The target is a phage-related protein from the bacterium *Bartonella bovis*, and the sequence shown may be only one domain of it.

Target sequence: MSNVIPWIRFYLDDWASGTGGMTPEQRGIYIMLLICMYDKKSPVKEDFKTLARVCNCTEKKLATVVDYLIKNDKLVQTNEGLWNLRVEEELKEAAFIQEQEENYGN

The binder is an antibody Fv, a heavy-chain variable domain (H:) paired with a light-chain variable domain (L:). Residues are numbered sequentially along each chain.

Starting binder sequence: VH: EVQLQQSGAELVRPGASVKLSCTASGFPFRRNYTHWVKQRPEQGLEWIGRIVPLLDFIRYAPKFQDKATITADTSSNTAYLQLSSLTSEDTAVYYCTRLPIYGEGTLDYWGQGTTLTVSS VL: DIQMTQTTSSLSASLGDRVTISCRASQDIFRNVNWYQQKPDGTVKLLIYYTSKLQSGVPSRFSGSGSGTDYSLTISNLEQEDIATYFCQQYVDRPLTFGGGTKLEIK

Predicted starting complex, target first:
């Protein structure tokens, strides 16, 4: 898709209300993990050394925040790594819309 | 329209087990969180736990870890709550409810509730 | 666990009145409070999320406020259909916990 802009739909009210009890550090780690998932389009491996560098934090801090996020239904764990159900739905919707545009153009 | 249809009232003896059901329609059941909540007049509403059916990803409140078993059948869009070693303290109304993937932190649709009575 | 306390268990008011139902958390919950309505038949409905945001389809006579540990639900211009029990709920941490409920009756 050469004309796809690397962006996602962002639900402002959901973010504000869903992360309202988080510290800025927790929010920052959360959004960076979501970005990794969107970028890879699949679960991200629980390689905390690598992920801590991406999130600009210590491995200990990352582990603590990931535990918090899983406990509070912001992330799920899969056999393939850390995941998010909204990311999955957004990627599915994006793929569906693109398929419809290609089929309709014929 | 979103619906959570729960199974009918149950009357059971102490020491038995019971399995309550919650059938979903009008939304993608397998990709949403289904939560279970217990209601007693004196204890109010208590969160039991939840499941993501597609992933079989289950979490319990510590209080219910040894009492409850949550499962789901994605082919029938049905979540289940099994309660074991029943006592009079398990007499309650049990609700299933949805935590949507949009509008995080809200239990936005609730089943009608199932009354469980544990009596000799 | 975070305790949510609704000290008023029942309340009577007249049609057209304005009532306020209070809820207190055992610690700061950073405005992560929802309000639910349970009708006498057991039907439960989300009214307010994140302290003050109105769920779609909920009448504007319902409003919420608060910060820190102290939160409230206000119902203006009471109507017959508002006969129900109202619960607050925190979602800052698991387990999710609810207030004990405030039963509203109309004279």
């Amino acid at each position: 898709m050469s004309n796809v802009i690397p962006w996602i739909r962002f639900y402002l009210d959901d973010w504000a209300s869903g992360t309202g009890g988080m510290t800025p550090e927790q929010r920052g780690i959360y959004i960076m993990l979501l970005i990794c998932m969107y970028d890879k389009k699949s679960p991200v491996k629980e390689d905390f050394k690598t992920l801590a560098r991406v999130c600009n934090c210590t491995e200990k801090k990352l582990a603590t925040v990931v535990d918090y996020l899983i406990k509070n239904d912001k992330l799920v764990q899969t056999n393939e790594g850390l995941w998010n159900l909204r990311v999955e739905e957004e990627l599915k919707e994006a793929a569906f819309i693109q398929e419809q545009e290609e089929n309709y153009g014929n | 329209e979103v619906q959570l249809q729960q199974s009918g009232a149950e009357l059971v003896r102490p020491g038995a087990s019971v399995k309550l059901s919650c059938t979903a329609s009008g939304f993608p059941f397998r990709r949403n969180y289904t939560h279970w909540v217990k209601q007693r007049p004196e204890q109010g509403l208590e969160w039991i736990g939840r499941i993501v059916p597609l992933l079989d990803f289950i979490r319990y409140a510590p209080k219910f870890q040894d009492k409850a078993t949550i499962t789901a059948d994605t082919s029938s869009n049905t979540a289940y709550l099994q309660l074991s070693s029943l006592t009079s303290e398990d007499t309650a109304v049990y609700y299933c409810t949805r935590l949507p993937i949009y509008g995080e932190g809200t239990l936005d649709y609730w089943g009608q509730g199932t009354t469980l009575t544990v009596s000799s | 666990d975070i305790q949510m306390t609704q000290t008023t268990s029942s309340l009577s008011a007249s049609l057209g009145d304005r009532v306020t139902i209070s809820c207190r958390a055992s610690q700061d919950i950073f405005r992560n409070v929802n309000w639910y309505q349970q009708k006498p038949d057991g039907t439960v409905k989300l009214l307010i999320y994140y302290t003050s945001k109105l769920q779609s389809g909920v009448p504007s006579r319902f409003s919420g406020s608060g910060s820190g540990t102290d939160y409230s639900l206000t119902i203006s211009n009471l109507e017959q259909e508002d006969i129900a029990t109202y619960f607050c709920q925190q979602y800052v941490d698991r387990p999710l916990t609810f207030g004990g409920g405030t039963k509203l009756e109309i004279k």

The site on the target combines helices, a short strand and loops, and its chemistry is mixed. Acidic residues (D13, D14, D73, E88, E89, E90) lie among basic ones (K71, K74, R86, K92). Between them are a greasy patch formed by I70, V76 and L85 and a stretch of small residues, S17 to G21. In the starting model the heavy chain covers the greasy patch and much of the charge, with H:R50 paired to target D73 and H:E104 to target K74 and R86. The light chain sits over the small residues and reaches target K71, N72 and D73 through L:D93 and L:R94.

Each round makes one or two mutations in the running best and compares the result with it. Structures and outcomes alike are computed by a prediction model, and no experiment has confirmed any of them.

The first round tries H:L54K, in the second heavy-chain loop, CDR-H2. The interaction between the target and the H:L54K variant is predicted to benefit, and the mutation is kept. In the running best, H:L54 hardly meets target E88. The lysine forms a salt bridge with it. A likely reason is that a positive charge suits an acidic neighbor better than a greasy side chain does.

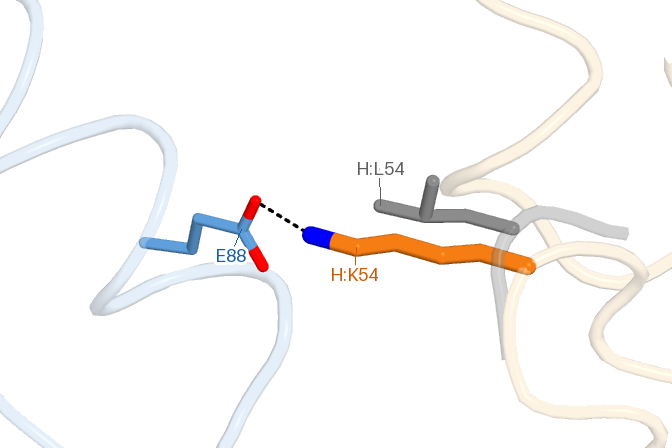
Close-up of H:L54K, with the old side chain in gray, the new one in orange and target E88 in blue. Here and below, any dashes link polar atoms that lie close in one sampled model; the description keeps to bonds found in a majority of the models.

The next round tries H:F57R, also in CDR-H2. According to the prediction, H:F57R makes the binder worse at holding the target, so the phenylalanine stays. H:F57 rests against target I70, V76 and Q77. The arginine keeps Q77, adding a hydrogen bond to its backbone, but loses I70 and V76. The probable cost is a charged side chain where a greasy one had greasy partners.

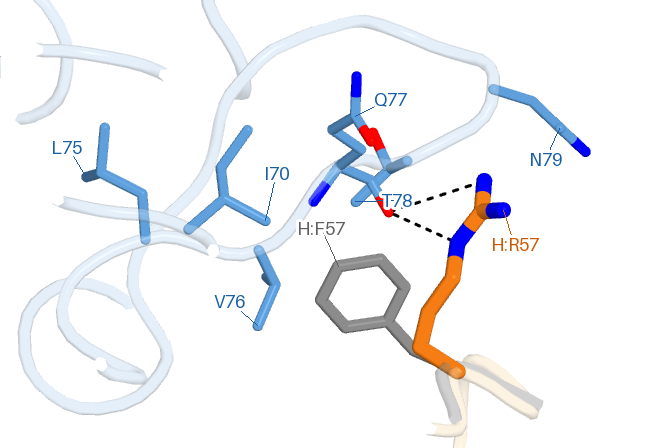
Close-up of H:F57R, with target residues I70, L75, V76, Q77, T78 and N79.

In CDR-H3, the round's mutation is H:I101V. The change seems to do nothing of note in the prediction, and the running best stands. Isoleucine lies against target L85 and E89, while its backbone hydrogen-bonds to R86. Valine keeps all of this and also touches R86. The two side chains are both greasy and close in size, which probably explains the tie.

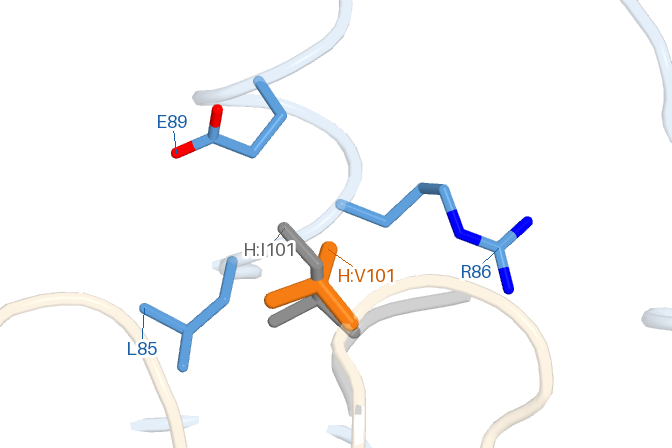
Close-up of H:I101V, with target residues L85, R86 and E89.

H:R31Y alters CDR-H1. Once it is made, the binder is expected to grip the target more loosely than the running best does, and the arginine is retained. H:R31 forms a salt bridge with target E89, although its charge also sits near that of K92. Tyrosine gives up the salt bridge and hydrogen-bonds to K92 instead. Losing a positive charge beside acidic residues is the likeliest reason, and the new bond apparently doesn't make up for it.

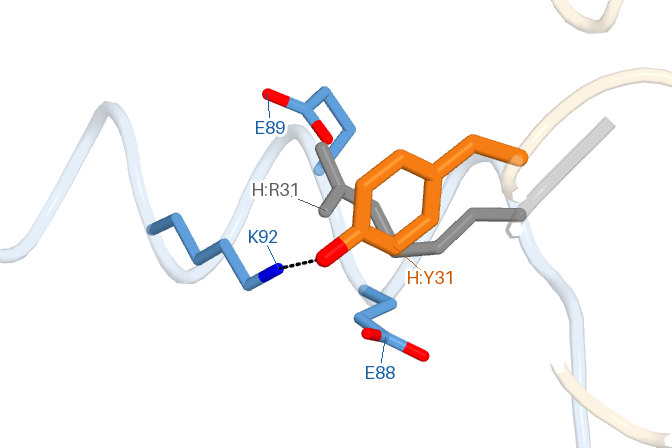
Close-up of H:R31Y, with target residues E88, E89 and K92.

The following round moves to the light chain with L:N32Q/L:V92I, one mutation in CDR-L1 and one in CDR-L3. Introduced together into this binder, they are a predicted improvement for binding, and both are carried forward. L:N32 lies against target G20, whereas the longer glutamine hydrogen-bonds to the backbone of S17. At position 92, valine and isoleucine both touch G21. The new hydrogen bond may help, but the pair was tested together, so neither mutation can claim the gain.

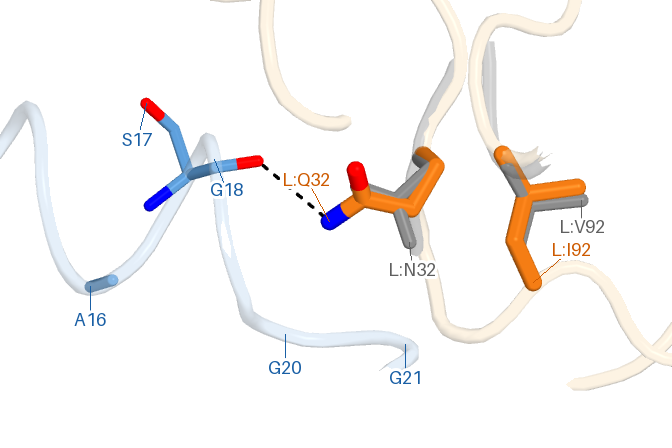
Close-up of L:N32Q/L:V92I, with target residues A16, S17, G18, G20 and G21.

H:Y33F/H:F57R joins a CDR-H1 mutation to the CDR-H2 arginine seen earlier. The interaction between the target and this variant is predicted to suffer, and neither mutation is kept. H:Y33 touches target D73 and L85 and hydrogen-bonds to the backbone of D73; phenylalanine keeps the contacts but, having no hydroxyl, loses the bond. H:R57 again gives up I70 and V76. Since H:F57R was unfavorable alone, it may account for the whole loss, and the effect of H:Y33F remains unknown.

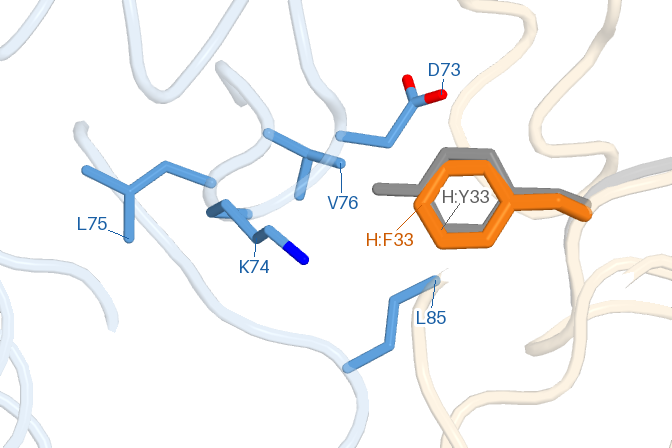
Close-up of H:Y33F, with target residues D73, K74, L75, V76 and L85.

H:G103K places a lysine in CDR-H3. According to the prediction, it makes the binder worse at holding the target, so the glycine remains. The backbone of H:G103 hydrogen-bonds to target D14. The lysine replaces that bond with a salt bridge to the same residue, which looks attractive in isolation. Nearby, however, H:L99 loses its contact with D73 and H:F57 its contact with Q77. Perhaps the loop has little room for a long side chain here.

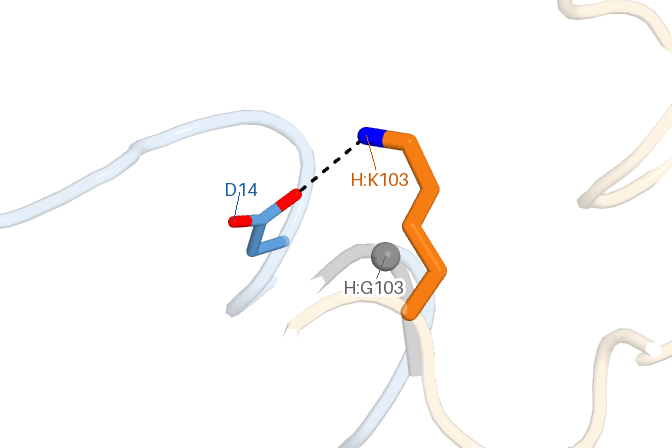
Close-up of H:G103K, with target residue D14.

L:F30Y is a small change in CDR-L1. It seems to do nothing appreciable, by the model's estimate, and the running best is unchanged. Phenylalanine and tyrosine both lie against target G21. The aromatic ring is common to both, and the added hydroxyl finds no partner among the listed contacts, which fits the lack of effect.

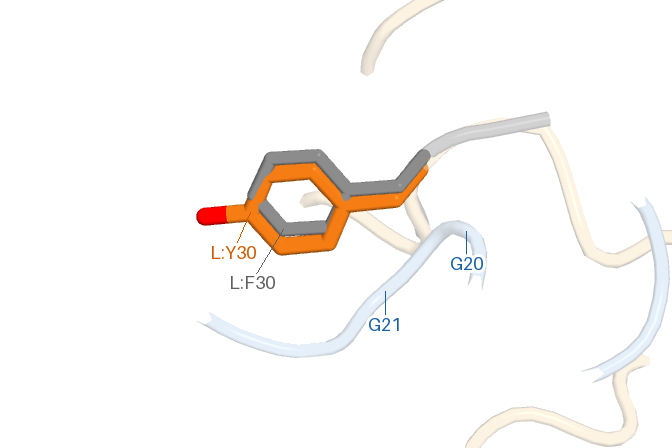
Close-up of L:F30Y, with target residues G20 and G21.

H:P100D puts an acidic residue in CDR-H3. Once it is made, the binder is predicted to grip the target more tightly than the running best does, and the mutation is carried forward. H:P100 has no steady contact with the target. The aspartate comes close to D14, which has the same negative charge and should not welcome it. Elsewhere, H:E104 gains a hydrogen bond to target Y30 and H:R31 a contact with E88, while hydrogen bonds to D13, D14 and N72 disappear. These contacts don't clearly explain the gain.

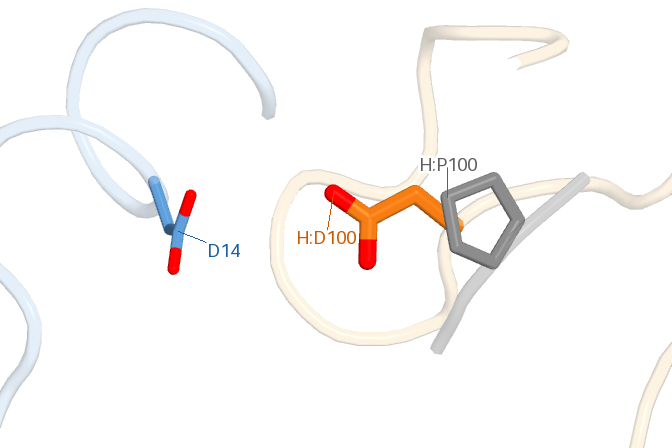
Close-up of H:P100D, with target residue D14.

H:Y33N/L:F30L changes CDR-H1 and CDR-L1 together. Introduced into this binder, the pair is a severe setback for binding in the prediction, and neither mutation is kept. H:Y33 touches target D73, V76 and L85 and hydrogen-bonds to the backbone of D73; L:F30 lies against G21. The model can't place either replacement with confidence. Both swaps remove an aromatic ring, which may be the cause, but the round doesn't show which matters more.

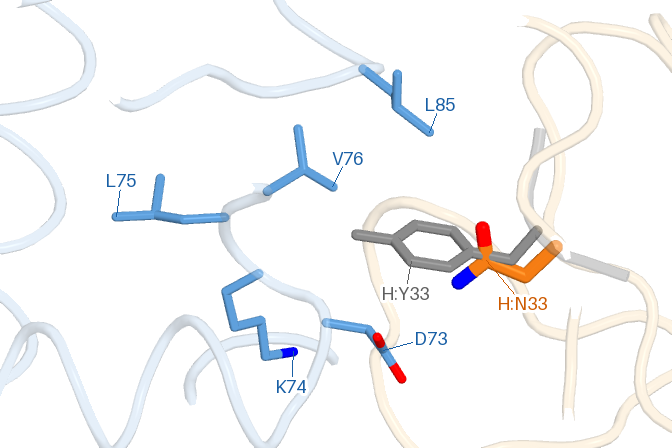
Close-up of H:Y33N, with target residues D73, K74, L75, V76 and L85.

L:F30W returns to CDR-L1 with a larger ring. The interaction between the target and the L:F30W variant is predicted to be essentially unaffected, and the phenylalanine stays. Tryptophan still lies against target G21, though L:K53 loses its contact with D13. As with tyrosine, keeping an aromatic side chain seems to be enough.

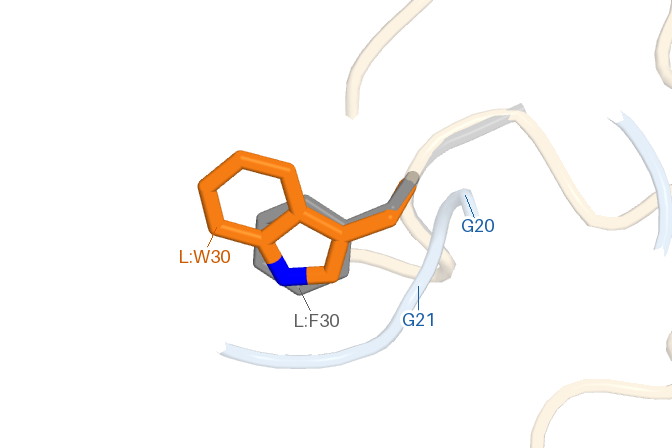
Close-up of L:F30W, with target residues G20 and G21.

L:R94Y replaces an arginine in CDR-L3. According to the prediction, it makes the binder much worse at holding the target, and it is rejected. L:R94 does several jobs at once: it forms a salt bridge with target D73, hydrogen-bonds to N72 through both its backbone and its side chain, and lies along K71. The tyrosine has no reliable position in the model. It also has no positive charge to offer D73, a likely part of the loss.

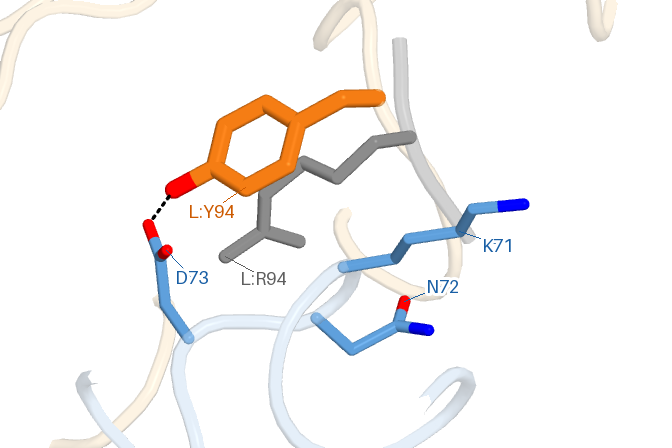
Close-up of L:R94Y, with target residues K71, N72 and D73.

L:I92V restores the starting residue at this CDR-L3 position. The change seems to do nothing significant, on the model's reckoning, and isoleucine is kept. Neither side chain has more than slight contact with the target: isoleucine grazes G21, Y68 and N72, and valine only the last two. With so little at stake, a small trim should matter little. The result hints that L:N32Q brought more of the earlier paired gain, without proving it.

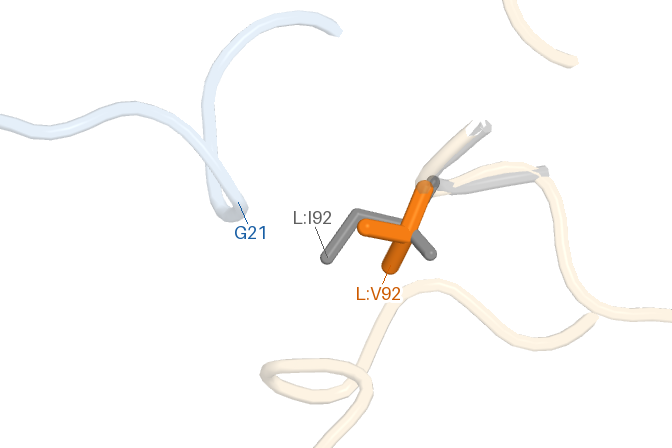
Close-up of L:I92V, with target residue G21.

H:E104D/L:Q32K combines a shorter acid in CDR-H3 with a positive charge in CDR-L1. Once both are made, the binder is expected to grip the target more loosely than the running best does, and neither is kept. H:E104 forms salt bridges with target K74 and R86 and hydrogen-bonds to Y30 and N84; the aspartate turns to S17 and G18 instead. L:K32 hydrogen-bonds to the backbone of S17 and G18 but sits near K74, another positive charge. Either change could be responsible.

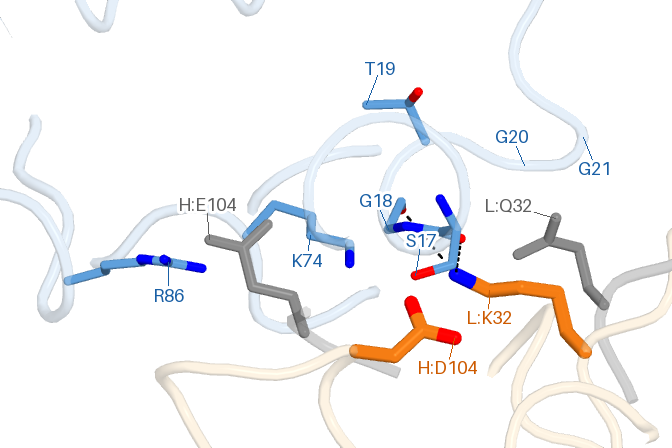
Close-up of H:E104D/L:Q32K, with target residues S17, G18, T19, G20, G21, K74 and R86.

H:Y33N/H:E104D pairs two mutations already seen with other partners. Introduced into this binder, they are a major setback for binding in the prediction, and both are dropped. H:N33 only grazes target D73 and L85, where tyrosine had firm contacts. H:D104 keeps its salt bridge with K74 but loses the one with R86. Both variants containing H:Y33N fare very badly, which points toward the lost tyrosine, but it was never changed alone.

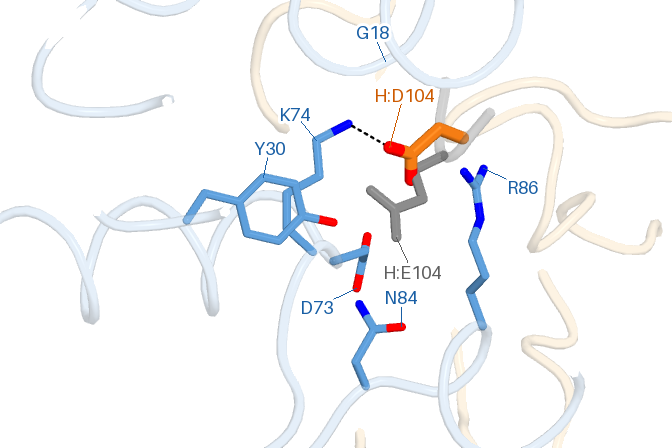
Close-up of H:E104D, with target residues G18, Y30, D73, K74, N84 and R86.

L:Q32K now stands by itself. The interaction between the target and the L:Q32K variant is predicted to suffer badly, and glutamine remains. L:Q32 lies against target G21. The lysine touches G20 and hydrogen-bonds to the backbone of G18, yet it again sits near K74. Repulsion between like charges is a plausible reason, and this round shows that the lysine is harmful without any help from H:E104D.

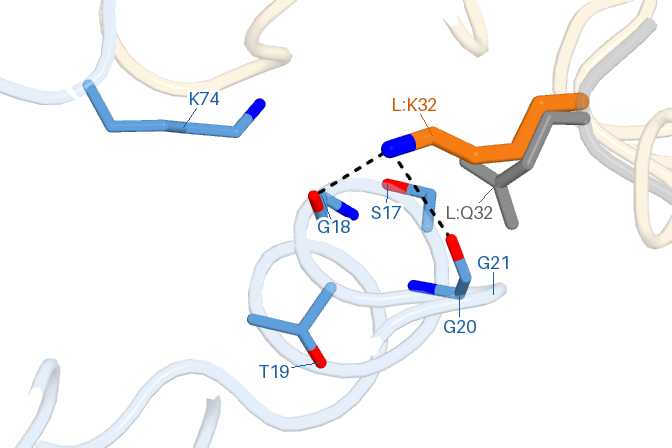
Close-up of L:Q32K, with target residues S17, G18, T19, G20, G21 and K74.

The overall best design therefore carries H:L54K, H:P100D, L:N32Q and L:V92I, and it is predicted to bind far better than the starting binder.

Best design sequence: VH: EVQLQQSGAELVRPGASVKLSCTASGFPFRRNYTHWVKQRPEQGLEWIGRIVPKLDFIRYAPKFQDKATITADTSSNTAYLQLSSLTSEDTAVYYCTRLDIYGEGTLDYWGQGTTLTVSS VL: DIQMTQTTSSLSASLGDRVTISCRASQDIFRQVNWYQQKPDGTVKLLIYYTSKLQSGVPSRFSGSGSGTDYSLTISNLEQEDIATYFCQQYIDRPLTFGGGTKLEIK

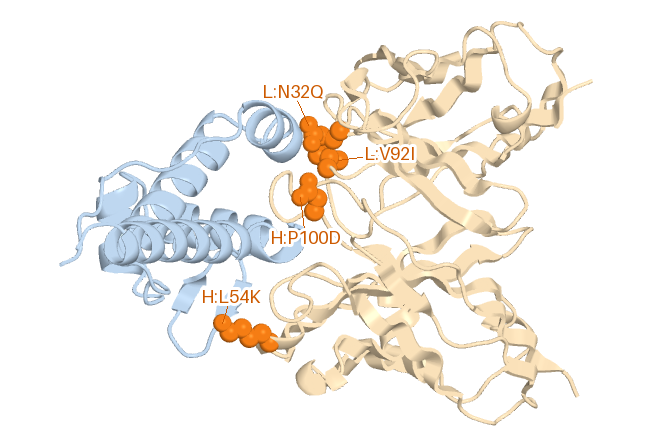
The whole complex, with the target in pale blue, the binder in pale orange and the side chains that differ from the start as orange spheres.

What this target wants from a binder, as far as the predictions go, is charge matched residue by residue around a greasy center. They favor positive side chains facing its acidic residues: lysine at H:54 near E88, arginine at H:31 near E89, and arginine at L:94, which meets both D73 and N72. At H:57 they favor a greasy aromatic against I70 and V76, and disfavor arginine. Tyrosine at H:33 looks valuable beside D73 and L85, though its replacements were only tested in company.

Over the small residues near G21, any of the three aromatics serves at L:30, while leucine is doubtful. At L:32, a neutral glutamine is favored and lysine, close to K74, is best avoided. H:101 and L:92 tolerate either valine or isoleucine. Glycine is preferred to lysine at H:103, even though lysine finds an acidic partner there. Glutamate at H:104 is well connected to K74 and R86, and shortening it is a risk that was never isolated.

Aspartate at H:100 is favored for reasons the contacts leave open, so it is a poor basis for a general rule. The broader lesson is that a new salt bridge or hydrogen bond counts only alongside what the mutation gives up.